The target is an antibiotic biosynthesis monooxygenase from Actinomycetes.

Target sequence: MLVLNRFLVPPDTQDDFREQAHAALAALAGCPGYLSGRLARALEDTAAWTLVTEWESVGAYRRALGNFDVKVHATPLLARSLDEPSAFETLAAAGPGEPVTETASDRAAESWR

Starting antibody Fv, with heavy (HC) and light (LC) chains each numbered sequentially: VH: QVQLVQSGAEVKKPGSSVKVSCKASGGSLTGYKVSWVRQAPGQGLEWMGWIKAFEGLENYAQKFQGRVIITADESSNTAYMELNSLKSEDTAVYYCAKKAWNDPYYDPGLSIEILGIWGQGTMVTVSS VL: DIVLTQTPLSLPVSLGDQASISCRSSQSLVYNDGNNFLHWYLQKPGQSPKLLIYKGSERFSGVPDRFSGSGSGTDFTLKISRVEAEDLGVYFCSQNFLGPGITFGAGTKLELK

Structure prediction before any mutation:
Amino acid sequence: MLVLNRFLVPPDTQDDFREQAHAALAALAGCPGYLSGRLARALEDTAAWTLVTEWESVGAYRRALGNFDVKVHATPLLARSLDEPSAFETLAAAGPGEPVTETASDRAAESWR
Amino acid sequence: QVQLVQSGAEVKKPGSSVKVSCKASGGSLTGYKVSWVRQAPGQGLEWMGWIKAFEGLENYAQKFQGRVIITADESSNTAYMELNSLKSEDTAVYYCAKKAWNDPYYDPGLSIEILGIWGQGTMVTVSS
Amino acid sequence: DIVLTQTPLSLPVSLGDQASISCRSSQSLVYNDGNNFLHWYLQKPGQSPKLLIYKGSERFSGVPDRFSGSGSGTDFTLKISRVEAEDLGVYFCSQNFLGPGITFGAGTKLELK
């Protein structure tokens, strides 16, 4: 399960943003079910940033958002992300030189849609 | 297009709480911010906070921190705003609002929370 | 907090007049790509606010071309080339620069002389 948060970060605020992002990653990384995380910046537009985290399940991610350290240290950063869907189920993956493996959807059926 | 329909007017006593609902139709709230904005009689607009419905990520204006709770129920496609410890100055119309575009392939200029869709408003009267 | 100051607070007009409403921000609202995070709303009597102009100058769907937005950074203007009866109400500017919060100007009431 992947979470992709995109940000618009003005150049004169990027040091503060990076510092906040490090604190956010540290808090998220302390939660059960966290797998990995990356802070990255677009090569073509240095004001476009992304935080990508990987989780064992949607439930693990949602529980992480309820964690006290996450609310204090990560939520202020995540709140700055673009208003778009950020949570993605992993449907396929491949390691180096490995075949593509598929995974079943773990999304609950919605009563709406 | 998404439409937002809010619960009916309420009359409350000081010290009590109110919970206003905001039900979406014509599209899902899932993955998008739903903001709450209030307007006292004859006054301007005041942003209270938002929730990202699927994730439960929430953010509150400092003025309301500790008194407002914004929640969402994905199964009913409904957002809620609860305001506690009501005072007479909390007498206002309360609106839910969200951006008009739910496009998963996306121009960053349209991924900004620009409130294009508003509920009809809910009058909350706090009288002693 | 970013403060938005609207002038005038009341603008009496005759139908067919040009109207001009100013919004000044305590901080620059322009992003490094040139986009301004300043938006305009109209609230007609007894109605919810409606989006008119977003990102300083973009007309929202269904908004007549007699409405135009201009300005950049800290100083923004909404113009109505020919006021019609349906244009009467209160105009608000709004910002959401750098997330996570939104602020509004105090409003400008456009009313008949």

All structures and binding effects described here are predicted by computation, not measured in experiments.

## Variant 1: HC Y32E/LC F97D

HC Y32, in CDR-H1, rests against target D83, E84 and P85, while LC F97, in CDR-L3, grazes target P10. With both made acidic, predicted affinity is lower. Neither new residue holds a steady contact, HC K33 loses hydrogen bonds to target A79 and D83, and HC F54 leaves target A87. A carboxylate beside the acidic D83 and E84 is plausibly repelled, although either replacement could be responsible.

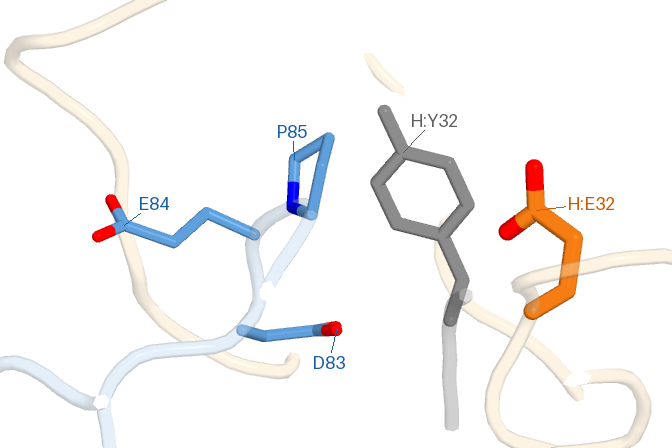
HC Y32E beside target D83, E84 and P85, with the old side chain gray, the new one orange and target residues blue. Throughout, dashed lines are the polar contacts of just the one model drawn; the text counts only contacts that most of the models share.

## Variant 2: LC Y31L/N32T

In CDR-L1, Y31 packs against target L8, P10 and A47 and hydrogen-bonds to the V9 and A47 backbone. N32 brushes target P11, D45 and A47. The predicted effect is neutral, and the starting sequence remains the working design. LC L31 keeps only target L8 and P10, and LC T32 settles against P11, suggesting that nonpolar contact matters more here than the tyrosine's hydrogen bonds.

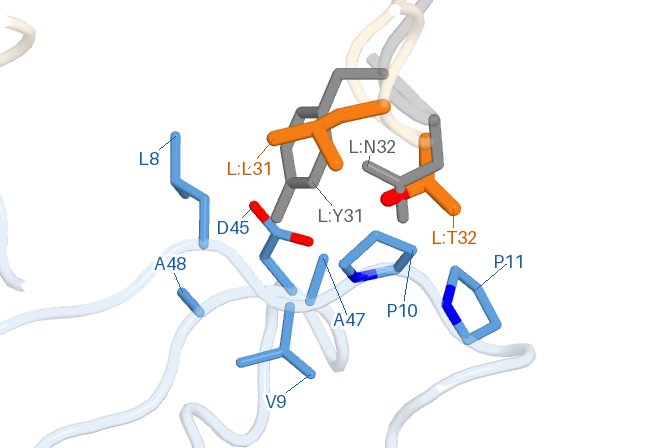
LC Y31L/N32T near target L8, V9, P10, P11, D45 and A47.

## Variant 3: HC S111R

HC S111, in CDR-H3, touches target L82, hydrogen-bonds to E84 and pairs backbone to backbone with D83. Arginine leaves predicted affinity about unchanged. It preserves the backbone bond and forms a salt bridge with target E84, but lies close to target R6, so attraction and repulsion may cancel.

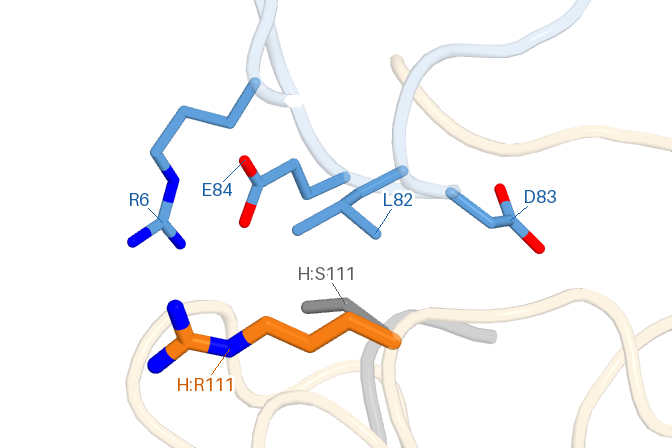
HC S111R among target R6, L82, D83 and E84.

## Variant 4: LC N32R

LC N32 has only glancing contact with target P11, D45 and A47. Its replacement by arginine is predicted to diminish binding. The new side chain forms a salt bridge with target D45, hydrogen-bonds to T46 and packs against A47, while LC Y31 trades its bond to A47 for one to D45. These largely added contacts do not explain the decline.

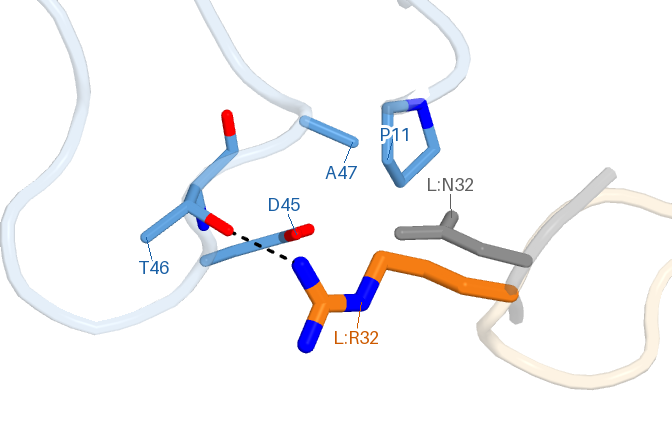
LC N32R beside target P11, D45, T46 and A47.

## Variant 5: HC G31D/L57H

HC G31, in CDR-H1, just reaches target D83, E84 and P85. HC L57, in CDR-H2, lies against the helical target residues L65, T75 and L78. The predicted effect is strongly negative, and no reliable binding mode emerges. Histidine may be too polar for this hydrophobic patch, and aspartate may be repelled by the nearby acids, but the two effects cannot be separated.

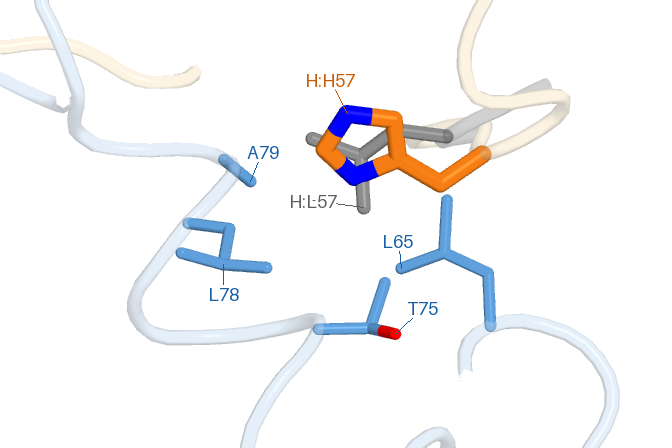
HC L57H with target L65, T75, L78 and A79.

## Variant 6: HC K99E

HC K99, in CDR-H3, packs against target D83 and hydrogen-bonds to its backbone. Reversing the charge is expected to reduce affinity sharply. The complex can no longer be modelled with confidence. Glutamate cannot donate that hydrogen bond, and probably crowds negative charge around target D83, which already has HC E113 nearby.

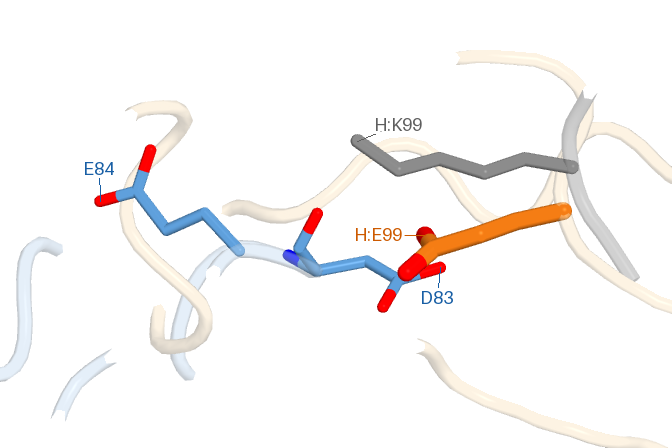
HC K99E, superimposed on the working design's pose, near target D83 and E84.

## Variant 7: HC Y106N/LC Y31F

HC Y106, in CDR-H3, skims target R6, and LC Y31 combines packing and hydrogen bonds across target L8, V9, P10 and A47. This variant outperforms the working design in silico and takes its place. LC F31 packs against the same target residues without hydrogen bonds, while HC N106 makes no lasting contact. HC K33 loses its bond to target A79, and LC F37 leaves target L8. A nonpolar ring probably suits this hydrophobic surface, but neither replacement can be credited alone.

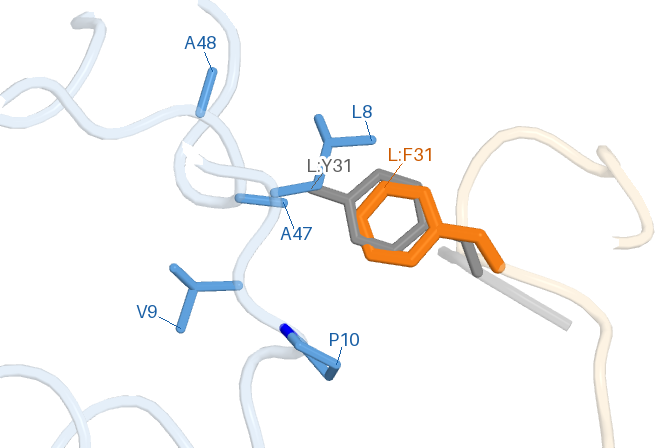
LC Y31F against target L8, V9, P10, A47 and A48.

## Variant 8: HC S111G

In the working design, HC S111 contacts target L82 and E84, hydrogen-bonding to the latter and to the D83 backbone. Removing its side chain is predicted to boost binding, so G111 is carried forward with HC N106 and LC F31. Only the backbone bond to target D83 remains. Glycine may let the loop adopt a better geometry for that bond, although the contacts alone do not account for the gain.

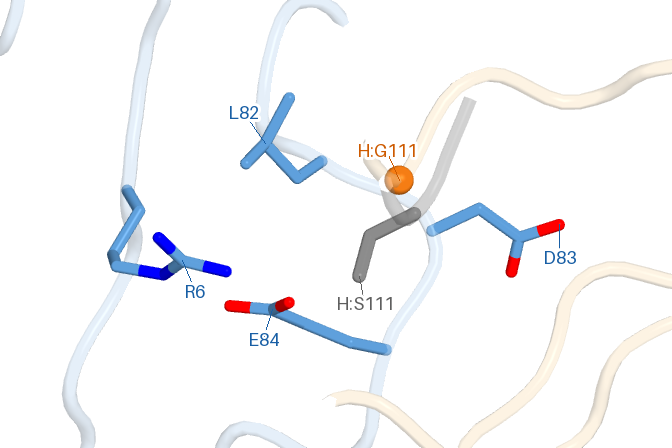
HC S111G near target R6, L82, D83 and E84.

## Variant 9: LC G99M

LC G99, in CDR-L3, has no persistent target contact. Methionine makes little difference to predicted affinity and is not retained. It also fails to engage the target, which probably explains the tolerance, though HC L57 loses touch with target T75.

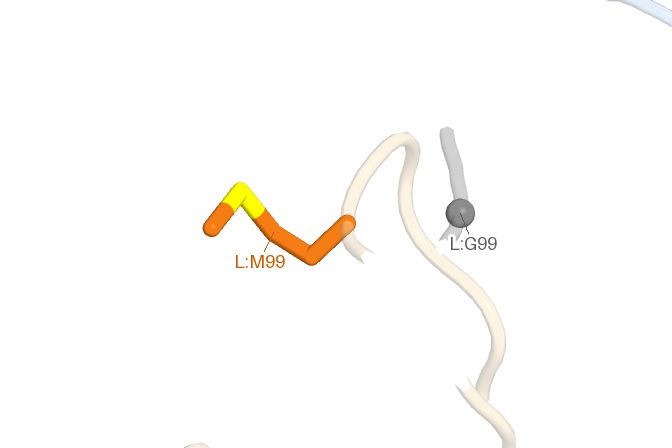
LC G99M, with no target residue close enough to show.

## Variant 10: HC Y32F

HC Y32 lies across target D83, E84 and P85. The phenylalanine variant performs comparably in silico, and tyrosine stays. The ring keeps the same packing, so the hydroxyl appears dispensable. New contacts from HC E55 to target S86 and A87, and from HC E74 to target R107, bring no evident benefit.

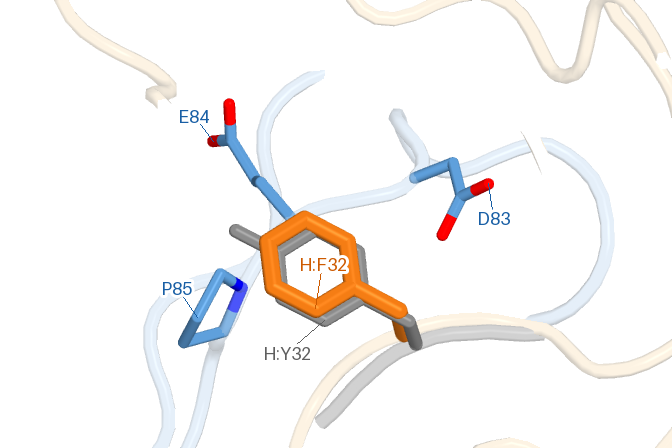
HC Y32F against target D83, E84 and P85.

## Variant 11: HC L110G

HC L110, in CDR-H3, makes marginal contact with target L8 and L82. With glycine here, no appreciable change in affinity is predicted, and the working design stands. HC G110 still grazes target L82, and the leucine side chain seems to contribute little.

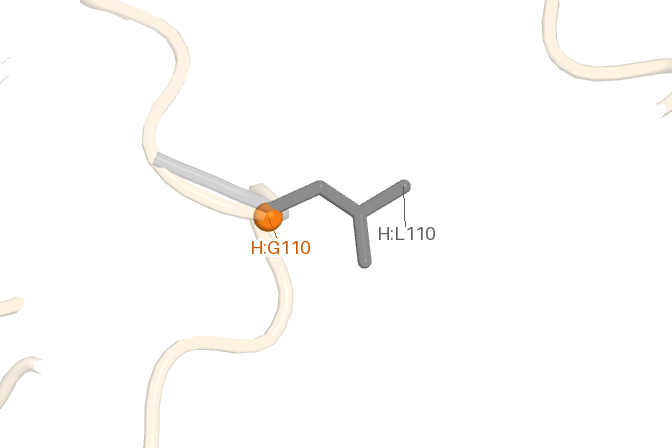
HC L110G, with no target residue within drawing range.

## Variant 12: HC L110D/G111K

HC L110 sits at the fringe of target L8 and L82, and HC G111 bonds to the target D83 backbone. The double replacement underperforms in silico. HC D110 brushes target L82, while HC K111 packs against it and keeps the backbone bond. Framework HC E74 switches its salt bridge from target R62 to R107. Restoring a side chain at 111 may undo glycine's advantage, though the aspartate could also contribute.

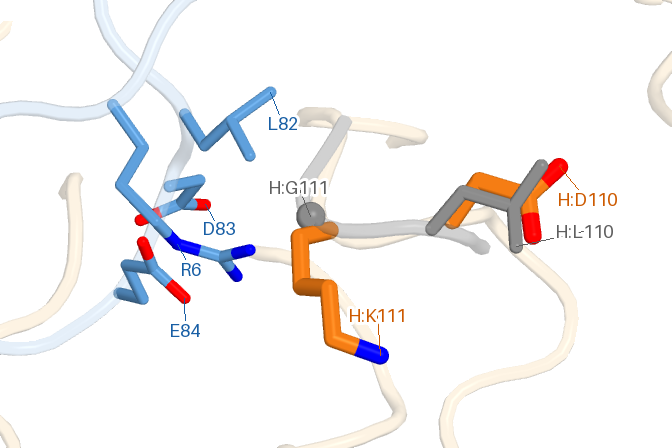
HC L110D/G111K near target R6, L82, D83 and E84.

## Variant 13: HC E55R

HC E55, in CDR-H2, packs against target Y61 and hydrogen-bonds to both Y61 and the S86 backbone. With arginine, predicted affinity is far lower. No dependable pose is found, probably because the longer, positive side chain cannot accept the hydrogen bonds that glutamate does.

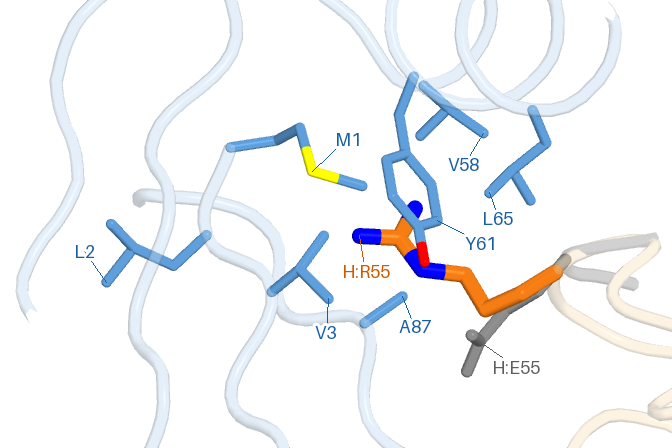
HC E55R, overlaid on the working design's pose, near target V58, Y61, L65 and A87.

## Variant 14: HC N59D

HC N59, in CDR-H2, rests on target A79. The predicted effect of aspartate is negative. The A79 contact survives, but CDR-L3 shifts its contacts: LC P100 leaves target A79, and LC F97 takes over from LC L98 at target P10. A charge may be poorly accommodated against the nonpolar alanine.

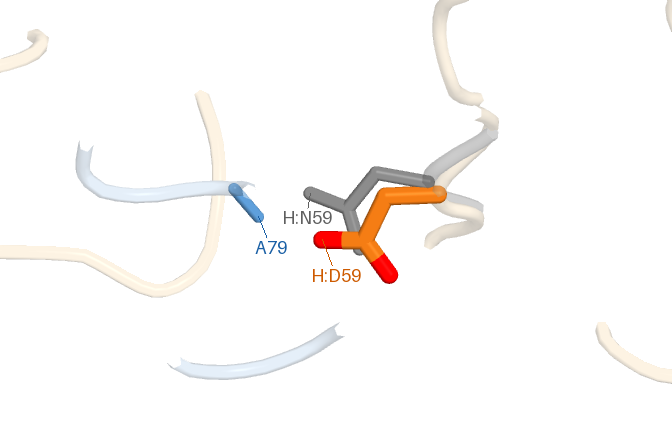
HC N59D beside target A79.

## Variant 15: HC K33Y/G111H

HC K33, in CDR-H1, packs against target D83, and both it and HC G111 hydrogen-bond to that residue through their backbones. Together, the replacements are expected to reduce affinity greatly. HC Y33 keeps the D83 contacts and adds hydrogen bonds to target S81, whereas HC H111 packs against target L8 and L82 but loses its backbone bond. That loss, or the removal of a positive charge beside target D83, could explain the drop.

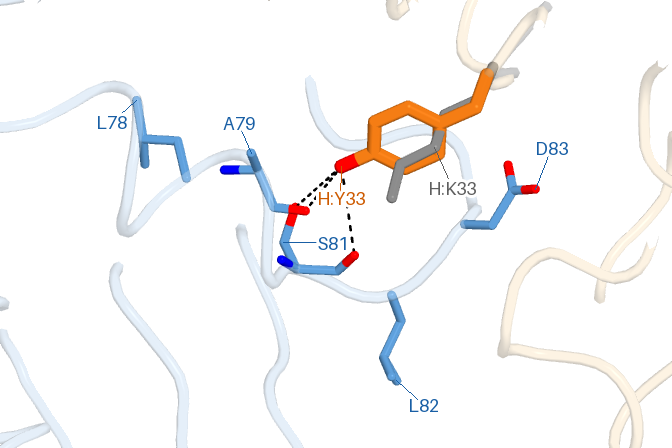
HC K33Y with target L78, A79, S81, L82 and D83.

## Final design

The best design is variant 8, carrying HC Y106N/S111G and LC Y31F. Its predicted affinity is much higher than that of the starting antibody, and its interface is modelled with confidence.

Final sequence: VH: QVQLVQSGAEVKKPGSSVKVSCKASGGSLTGYKVSWVRQAPGQGLEWMGWIKAFEGLENYAQKFQGRVIITADESSNTAYMELNSLKSEDTAVYYCAKKAWNDPYNDPGLGIEILGIWGQGTMVTVSS VL: DIVLTQTPLSLPVSLGDQASISCRSSQSLVFNDGNNFLHWYLQKPGQSPKLLIYKGSERFSGVPDRFSGSGSGTDFTLKISRVEAEDLGVYFCSQNFLGPGITFGAGTKLELK

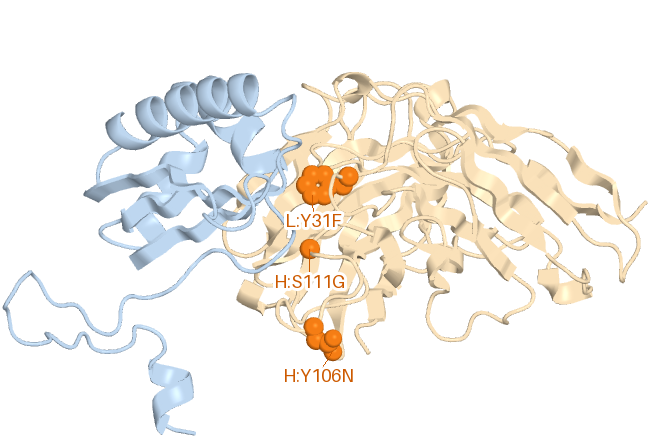
The final complex, with the target pale blue, the binder pale orange and side chains that differ from the start as orange spheres.

## What the predictions favor

The interface centers on the target loop around D83. The predictions favor lysine at HC 99, an aromatic ring at HC 32, and glycine at HC 111 with its backbone bond intact. HC K33 is best kept too, although it is replaced only as part of a pair.

Along the target helices, they favor glutamate at HC 55 for Y61 and the neighboring S86, and neutral asparagine at HC 59 for A79. Leucine at HC 57 appears suited to target L65, T75 and L78. HC W50, K52, F54 and E74 also make contacts but are untested. The target patch of L8, V9, P10 and A47 suits a hydrophobic residue at LC 31, with phenylalanine, alongside HC N106, in the best design.

The predictions argue against new acids near target D83 and E84, arginine at HC 55 or LC 32, and aspartate at HC 59. Added salt bridges do not by themselves raise predicted affinity, and the single replacements at HC 110 and LC 99 offer no gain.